Designing a nanobody against the FmdB zinc ribbon domain

This site poses a mixed chemical problem: an exposed strand offers backbone hydrogen bonds and hydrophobic side chains, while the adjoining loops place opposite charges side by side. A binder has to cover the nonpolar surface without stranding those charges away from water. The target is a bacterial putative regulatory protein containing an FmdB zinc ribbon domain. All structures and changes in binding described here are computed, not measured.

Target sequence: MPTYAYRAVDPGKSCDRCCQGFEMIQKITESAMTKCPHCKNPVSRILFAPAVVIKGGPMTETDRKIKEYEKEGKWSHAAELADKEAEKTKRKDLKTRALEDYKKAGYNFDKYDTDK

Starting nanobody: QVQLVESGGGLVQAGGSLRLSCAVSGRIDSDSDVGWFRQAPGKEREFVATINWGILFLLYADSVKGRFTISRDTAKNMVFLQMNSLKIEDTALYYCAVATGGKKITRKGDYPVDYWGQGTQVTVSS

Predicted complex (target, then binder):
Amino acid sequence: MPTYAYRAVDPGKSCDRCCQGFEMIQKITESAMTKCPHCKNPVSRILFAPAVVIKGGPMTETDRKIKEYEKEGKWSHAAELADKEAEKTKRKDLKTRALEDYKKAGYNFDKYDTDK
Amino acid sequence: QVQLVESGGGLVQAGGSLRLSCAVSGRIDSDSDVGWFRQAPGKEREFVATINWGILFLLYADSVKGRFTISRDTAKNMVFLQMNSLKIEDTALYYCAVATGGKKITRKGDYPVDYWGQGTQVTVSS
Repeated sequence: MPTYAYRAVDPGKSCDRCCQGFEMIQKITESAMTKCPHCKNPVSRILFAPAVVIKGGPMTETDRKIKEYEKEGKWSHAAELADKEAEKTKRKDLKTRALEDYKKAGYNFDKYDTDK
Repeated sequence: QVQLVESGGGLVQAGGSLRLSCAVSGRIDSDSDVGWFRQAPGKEREFVATINWGILFLLYADSVKGRFTISRDTAKNMVFLQMNSLKIEDTALYYCAVATGGKKITRKGDYPVDYWGQGTQVTVSS
């Protein structure tokens, strides 16, 4: 039986069991819950978007700054900026770039550093 | 009376996994919450995860979400905590807990727990 994630529809109308989210084990054929079983306020099932790989958008100002740092050999600056932008935009290409630039800056990532 | 016996603790390297077990002696009502708490040295006991025995409502602390999974086995009267991607910060004495009588375990631990286990030590090394 799969596990489904839920969260309060309105954080102002929630309790400690639903405001930050909860999970339910339910049959695939069961309807989604619409109310918290504790406080009865509205909840909705969290639908995970598929992983989105955004290819080839226009170069942003941030992309230019990352490239300039890399060109100057400022690997830690480039890595930090790429990592922040990757987190903000969900761009996996920038996450990979940040990791490579950290390695060039001398950071050592063990067996868990290939985050992909 | 309900008695709780934890097992499965030990020493593990960071990034590793452990599976904790809690054997429950006695009847668990379908309205009961069963869960895990932990206490690191010099800190207050903190909530980790809970499962409602009957409706399978699951709650996790934010610090463990995505890494830990709580489950139960009604035939064996047991609750489990699968701990993956362990961090040094996960080092603590882990307690099994039961709340009965319609009481609900929350992330803040606002509701009284009726029964505690003796705890099992988990030590994560670098």

Numbering is sequential along each chain and follows no antibody scheme. Initially, the binder's CDR2 pairs with the target strand at Glu23 and Ile25, its CDR1 forms a salt bridge to target Arg17, and its CDR3 lies along the target loop from Asp16 to Gly21. All replacements are in the binder.

1. Leu58Tyr is predicted to bind worse than the starting design. Leu58 shares a backbone hydrogen bond with target Glu23 and rests against Glu23 and Ile25. The tyrosine design has no reliable pose, so crowding by the larger ring is only a possible explanation.

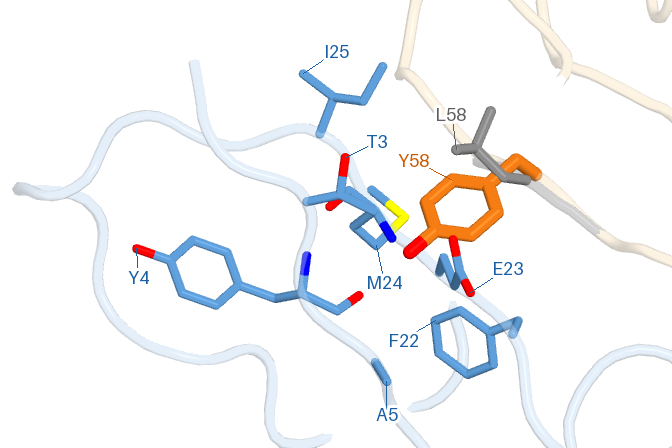
Leu58Tyr near target Glu23 and Ile25, with the old side chain gray, the new one orange and target residues blue. These views use one predicted model apiece and draw its polar contacts as dashes; the text goes by what most predictions agree on, which may be fewer bonds.

2. Arg107Phe/Pro112Gly is favored by the calculation and becomes the best design so far. Arg107 hydrogen-bonds to target Asp16 and Gly21 and touches Gln20, whereas phenylalanine lies against Asp16, Cys19 and Gln20. Binder Lys108 gains a salt bridge to target Asp16 as binder Thr106 loses its hydrogen bond there. Position 112 makes no lasting contact either way, but this design cannot separate the replacements.

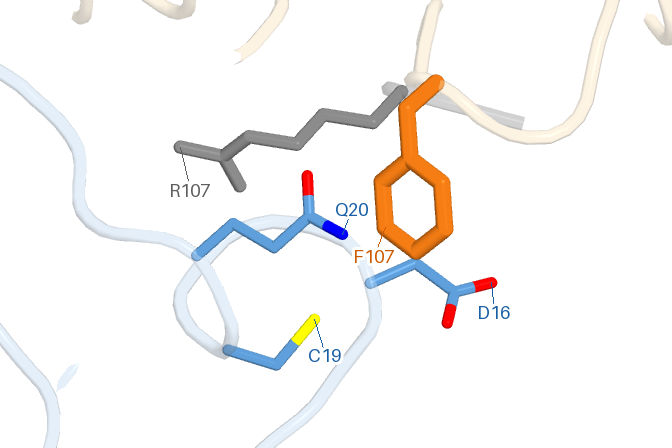
Arg107Phe beside target Asp16, Cys19 and Gln20.

3. Phe107Arg is expected to give a weaker binder than design 2. Arginine touches target Gln20 and hydrogen-bonds to the Gly21 backbone, but lacks the ring's packing against Asp16 and Cys19. Because binder Gly112 stays, this isolates a preference for phenylalanine, probably because its flat face covers the loop better.

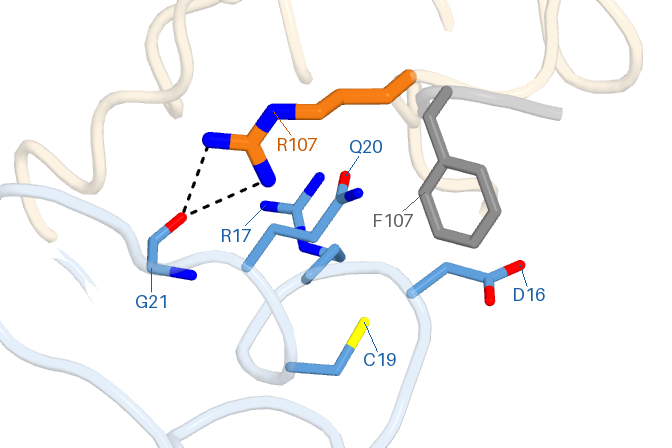
Phe107Arg with target Asp16, Cys19, Gln20 and Gly21.

4. Leu56Gly/Phe107Arg is strongly disfavored by the calculation. Leu56 meets target Ile25 through both packing and a backbone hydrogen bond, and the new design cannot be placed reliably. The loss exceeds that of Phe107Arg alone, suggesting that glycine removes useful packing or loosens the paired strand.

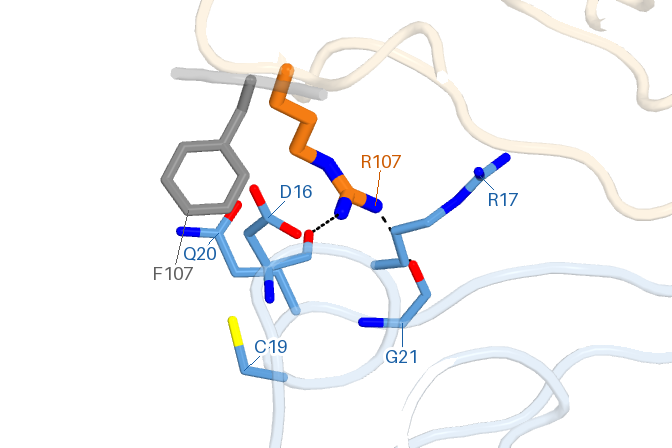
The Phe107Arg replacement near target Asp16, Arg17 and Gln20.

5. Asp33Val/Ile55Leu is predicted to bind much worse. Asp33 forms the salt bridge to target Arg17, and Ile55 touches target Pro37. No dependable pose emerges. Losing the charge seems the likelier cause, though leucine's different branching could also matter.

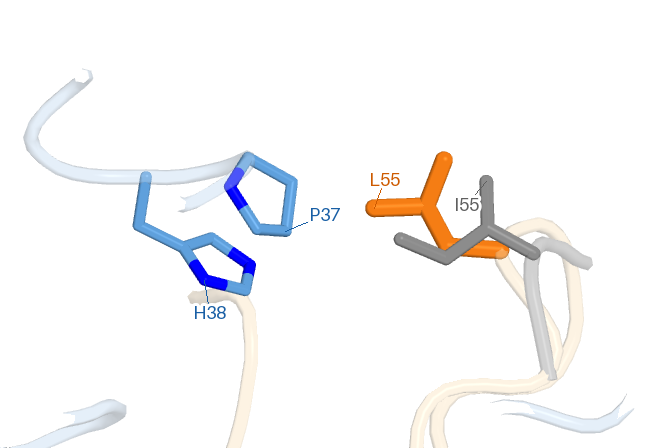
Ile55Leu next to target Pro37 and His38.

6. With Leu58Arg, the nanobody is expected to be a far weaker binder. Arginine might look like a partner for target Glu23, but no convincing complex supports that pairing. Leucine's compact nonpolar shape may fit better against target Ile25 and the carbon stem of Glu23.

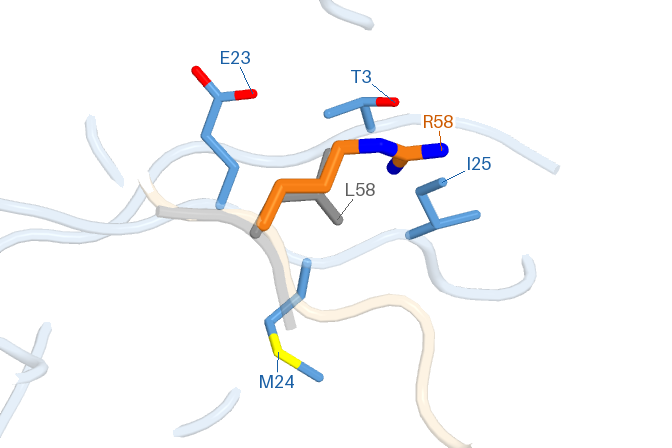
Leu58Arg among target Thr3, Glu23 and Ile25.

7. Asn52Glu is predicted to bind far better, and adding it to design 2 gives the best design so far. Asparagine only grazes target Arg17, while glutamate forms a salt bridge with it and a hydrogen bond to target His38. The extra reach and negative charge plausibly let the side chain engage polar groups that asparagine leaves unused.

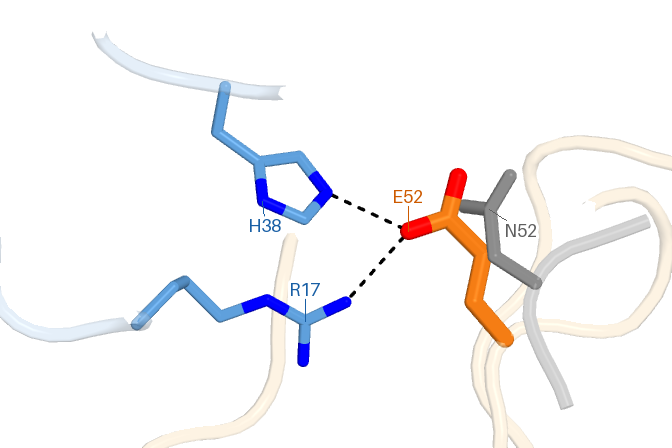
Asn52Glu with target Arg17 and His38.

8. Leu58Gly is heavily disfavored by the calculation relative to design 7. Glycine could in principle keep the backbone hydrogen bond to target Glu23, but it has no side chain to lay against Ile25 and makes strands more flexible. Either effect could explain why its pose is uncertain.

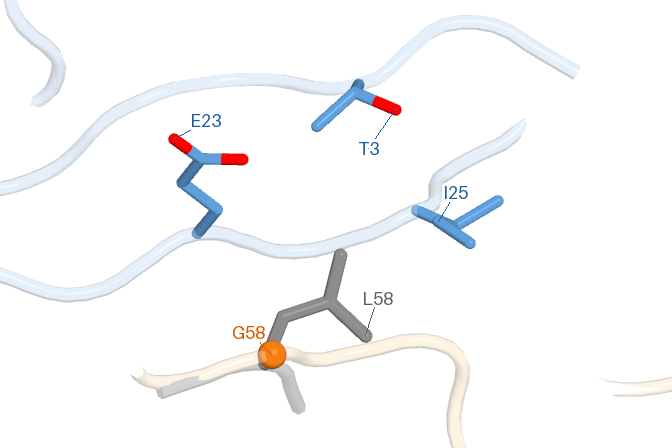
Leu58Gly opposite target Thr3, Glu23 and Ile25.

9. Leu56Phe/Phe107Thr is expected to be a much weaker binder. Phe56 keeps the backbone hydrogen bond and packing with target Ile25, whereas Thr107 only brushes target Asp16 and Gln20 and loses Cys19. That points to reduced coverage of the loop, although a cost from the larger residue at 56 cannot be excluded.

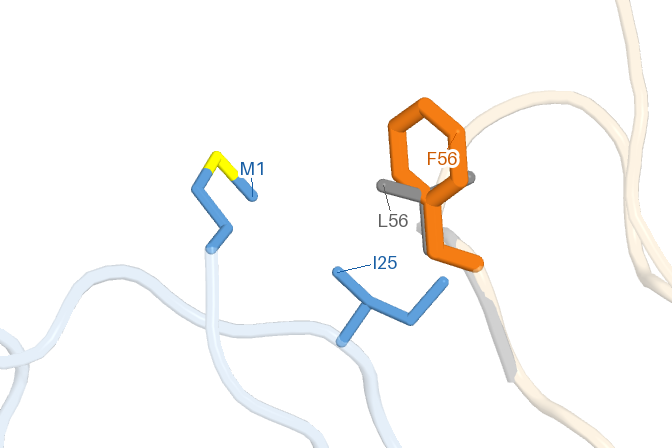
Leu56Phe beside target Met1 and Ile25.

10. The calculation strongly disfavors Asp33Ala/Lys108Arg. The original residues form salt bridges with target Arg17 and Asp16, respectively, and the new design has no trustworthy pose. Arginine preserves its position's charge while alanine does not, so suspicion again falls on losing Asp33, without an isolated test.

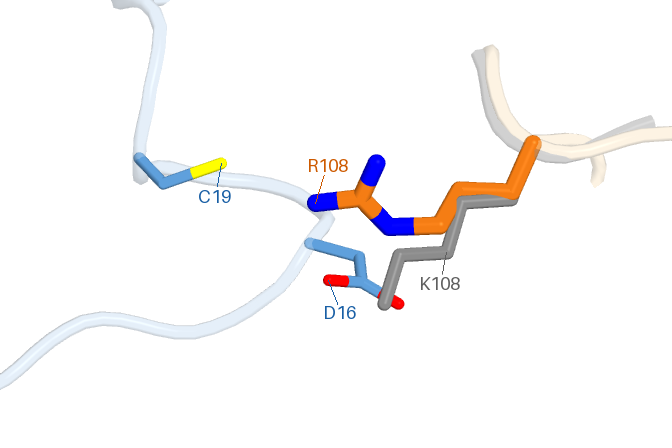
Lys108Arg near target Asp16 and Cys19.

11. Thr50Asp/Phe107Tyr is predicted to bind worse. Asp50 turns a marginal contact with target Arg17 into a salt bridge, and binder Lys104 no longer sits close to that like charge. However, the tyrosine only skims target Asp16, Cys19 and Gln20, and binder Thr106 loses its packing against target Asp16 and Arg17. The lost packing may outweigh another acid on an already paired arginine.

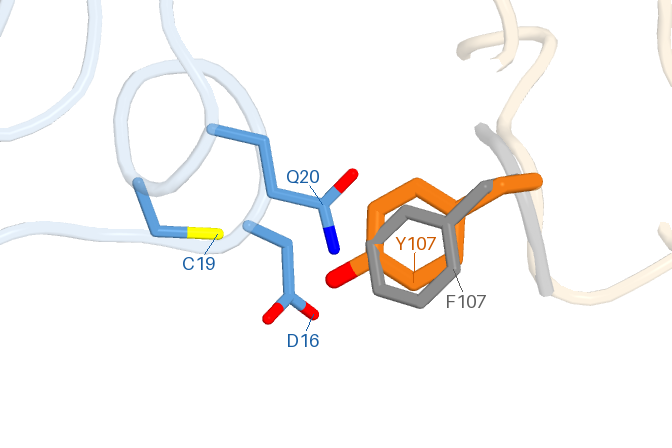
Phe107Tyr alongside target Asp16, Cys19 and Gln20.

12. For Leu56Gly/Phe57Ile, the prediction is much worse binding. Phe57 nestles among target Arg17, Phe22, Met24, Pro37 and His38, while Leu56 covers target Ile25. Shrinking both probably strips away central hydrophobic contact, but the new arrangement is too uncertain to read.

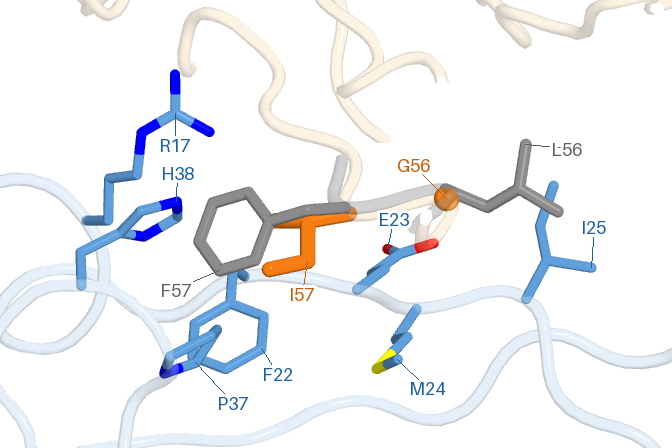
Leu56Gly/Phe57Ile with target Phe22, Met24, Ile25 and Pro37.

13. Phe57His is expected to make a far weaker binder. Histidine keeps a flat ring but is smaller and more polar, and no credible pose results. The pocket lined by target Phe22, Met24 and Pro37 therefore appears to need hydrophobic bulk, which an aromatic ring does not guarantee.

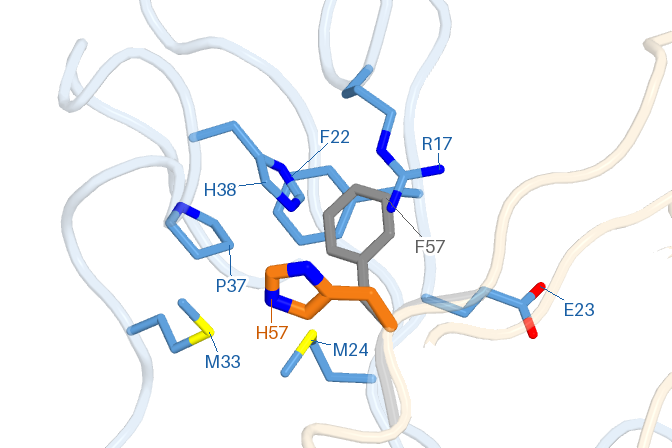
Phe57His amid target Arg17, Phe22, Met24, Pro37 and His38.

14. Leu58Tyr, now made in design 7, is predicted to bind much worse. Leucine's contacts with target Glu23 and Ile25 again give way to an unresolved pose. Having Glu52 in the binder evidently does not make tyrosine acceptable here.

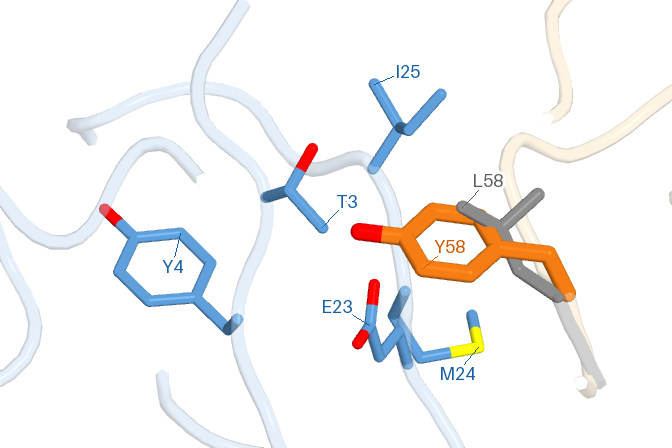
Leu58Tyr near target Thr3, Tyr4, Glu23 and Ile25.

15. Thr106Ile is strongly disfavored by the calculation. Threonine sits against target Asp16 and Arg17, which isoleucine hardly reaches. The pose shifts, with binder Phe107 and Lys108 losing their packing on target Asp16, and the ring also leaving target Cys19. A bulkier, nonpolar side chain seems to unseat this stretch of CDR3.

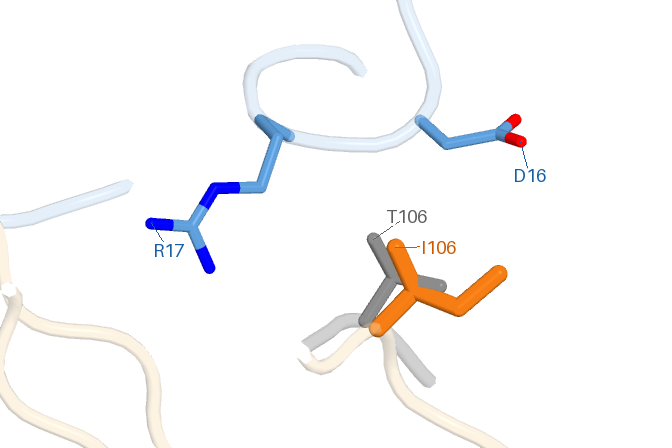
Thr106Ile beside target Asp16 and Arg17.

16. Leu58Tyr/Lys104Met is expected to be a far weaker binder. Lys104 lies against target Arg17 and His38, so methionine would remove a close pairing of positive charges, but the design yields no reliable complex. Since Leu58Tyr alone is already strongly disfavored, this says little about methionine.

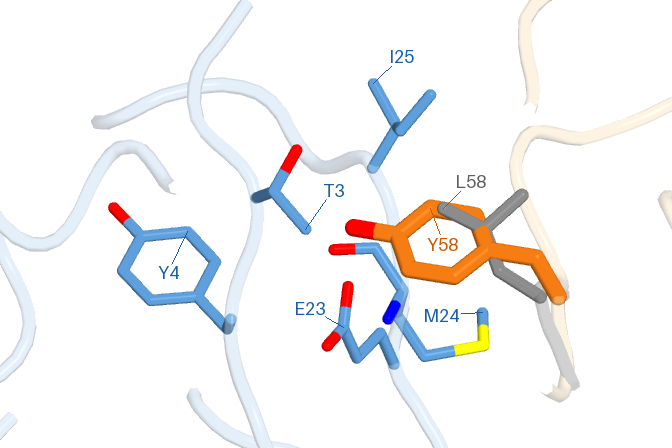
The Leu58Tyr replacement with target Glu23, Met24 and Ile25.

17. Ile105Asn is predicted to bind much worse. The backbone hydrogen bond from position 105 to target Arg17 survives, though binder Thr106 loses its packing on that arginine. These contacts do not fully explain so large a loss; isoleucine may help hold CDR3 in shape.

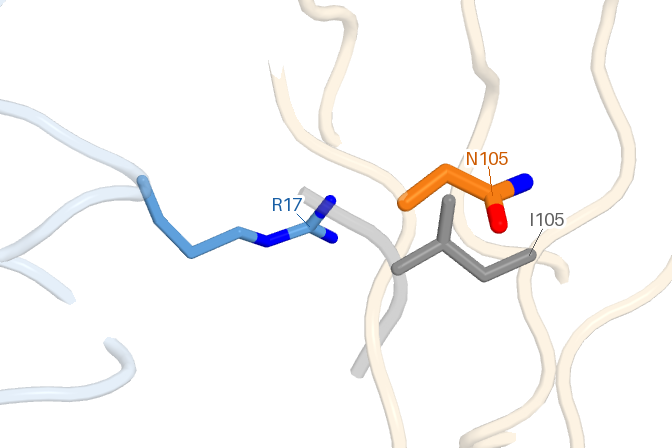
Ile105Asn next to target Arg17.

The best design overall is design 7, carrying Asn52Glu/Arg107Phe/Pro112Gly. It is predicted to bind far better than the starting nanobody, with moderate confidence in the modelled interface.

Final nanobody: QVQLVESGGGLVQAGGSLRLSCAVSGRIDSDSDVGWFRQAPGKEREFVATIEWGILFLLYADSVKGRFTISRDTAKNMVFLQMNSLKIEDTALYYCAVATGGKKITFKGDYGVDYWGQGTQVTVSS

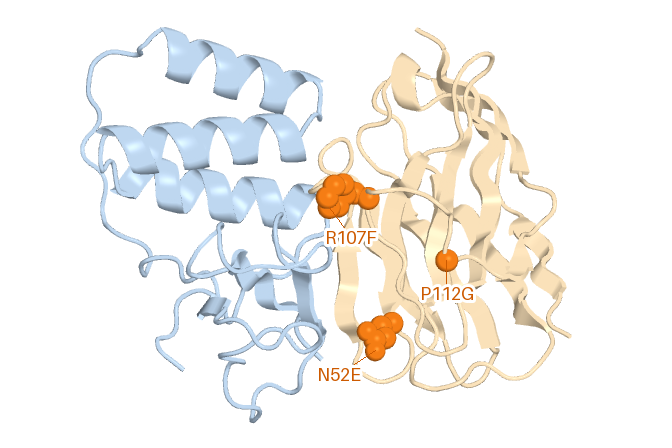
The final complex, with the target pale blue, the binder pale orange and side chains that differ from the start as orange spheres.

The predictions favor a binder that meets target Arg17 with acidic side chains. Glutamate at binder position 52, which also reaches target His38, has the clearest support. Binder Asp33 looks worth keeping, although it is only ever replaced alongside another residue. A further acid at 50 brings no net gain when combined with tyrosine at 107.

Along the target strand, the predictions favor backbone pairing backed by hydrophobic side chains: leucine at binder positions 56 and 58, with phenylalanine at 57 filling the neighbouring pocket. Against the target's Asp16 loop, they favor binder Ile105, a small Thr106 and the flat nonpolar ring of Phe107, with Lys108 supplying a salt bridge. Any contribution from binder Gly112 remains unresolved. The replacements to avoid are glycine, arginine or tyrosine at 58, histidine at 57, asparagine at 105, isoleucine at 106 and a return to arginine at 107.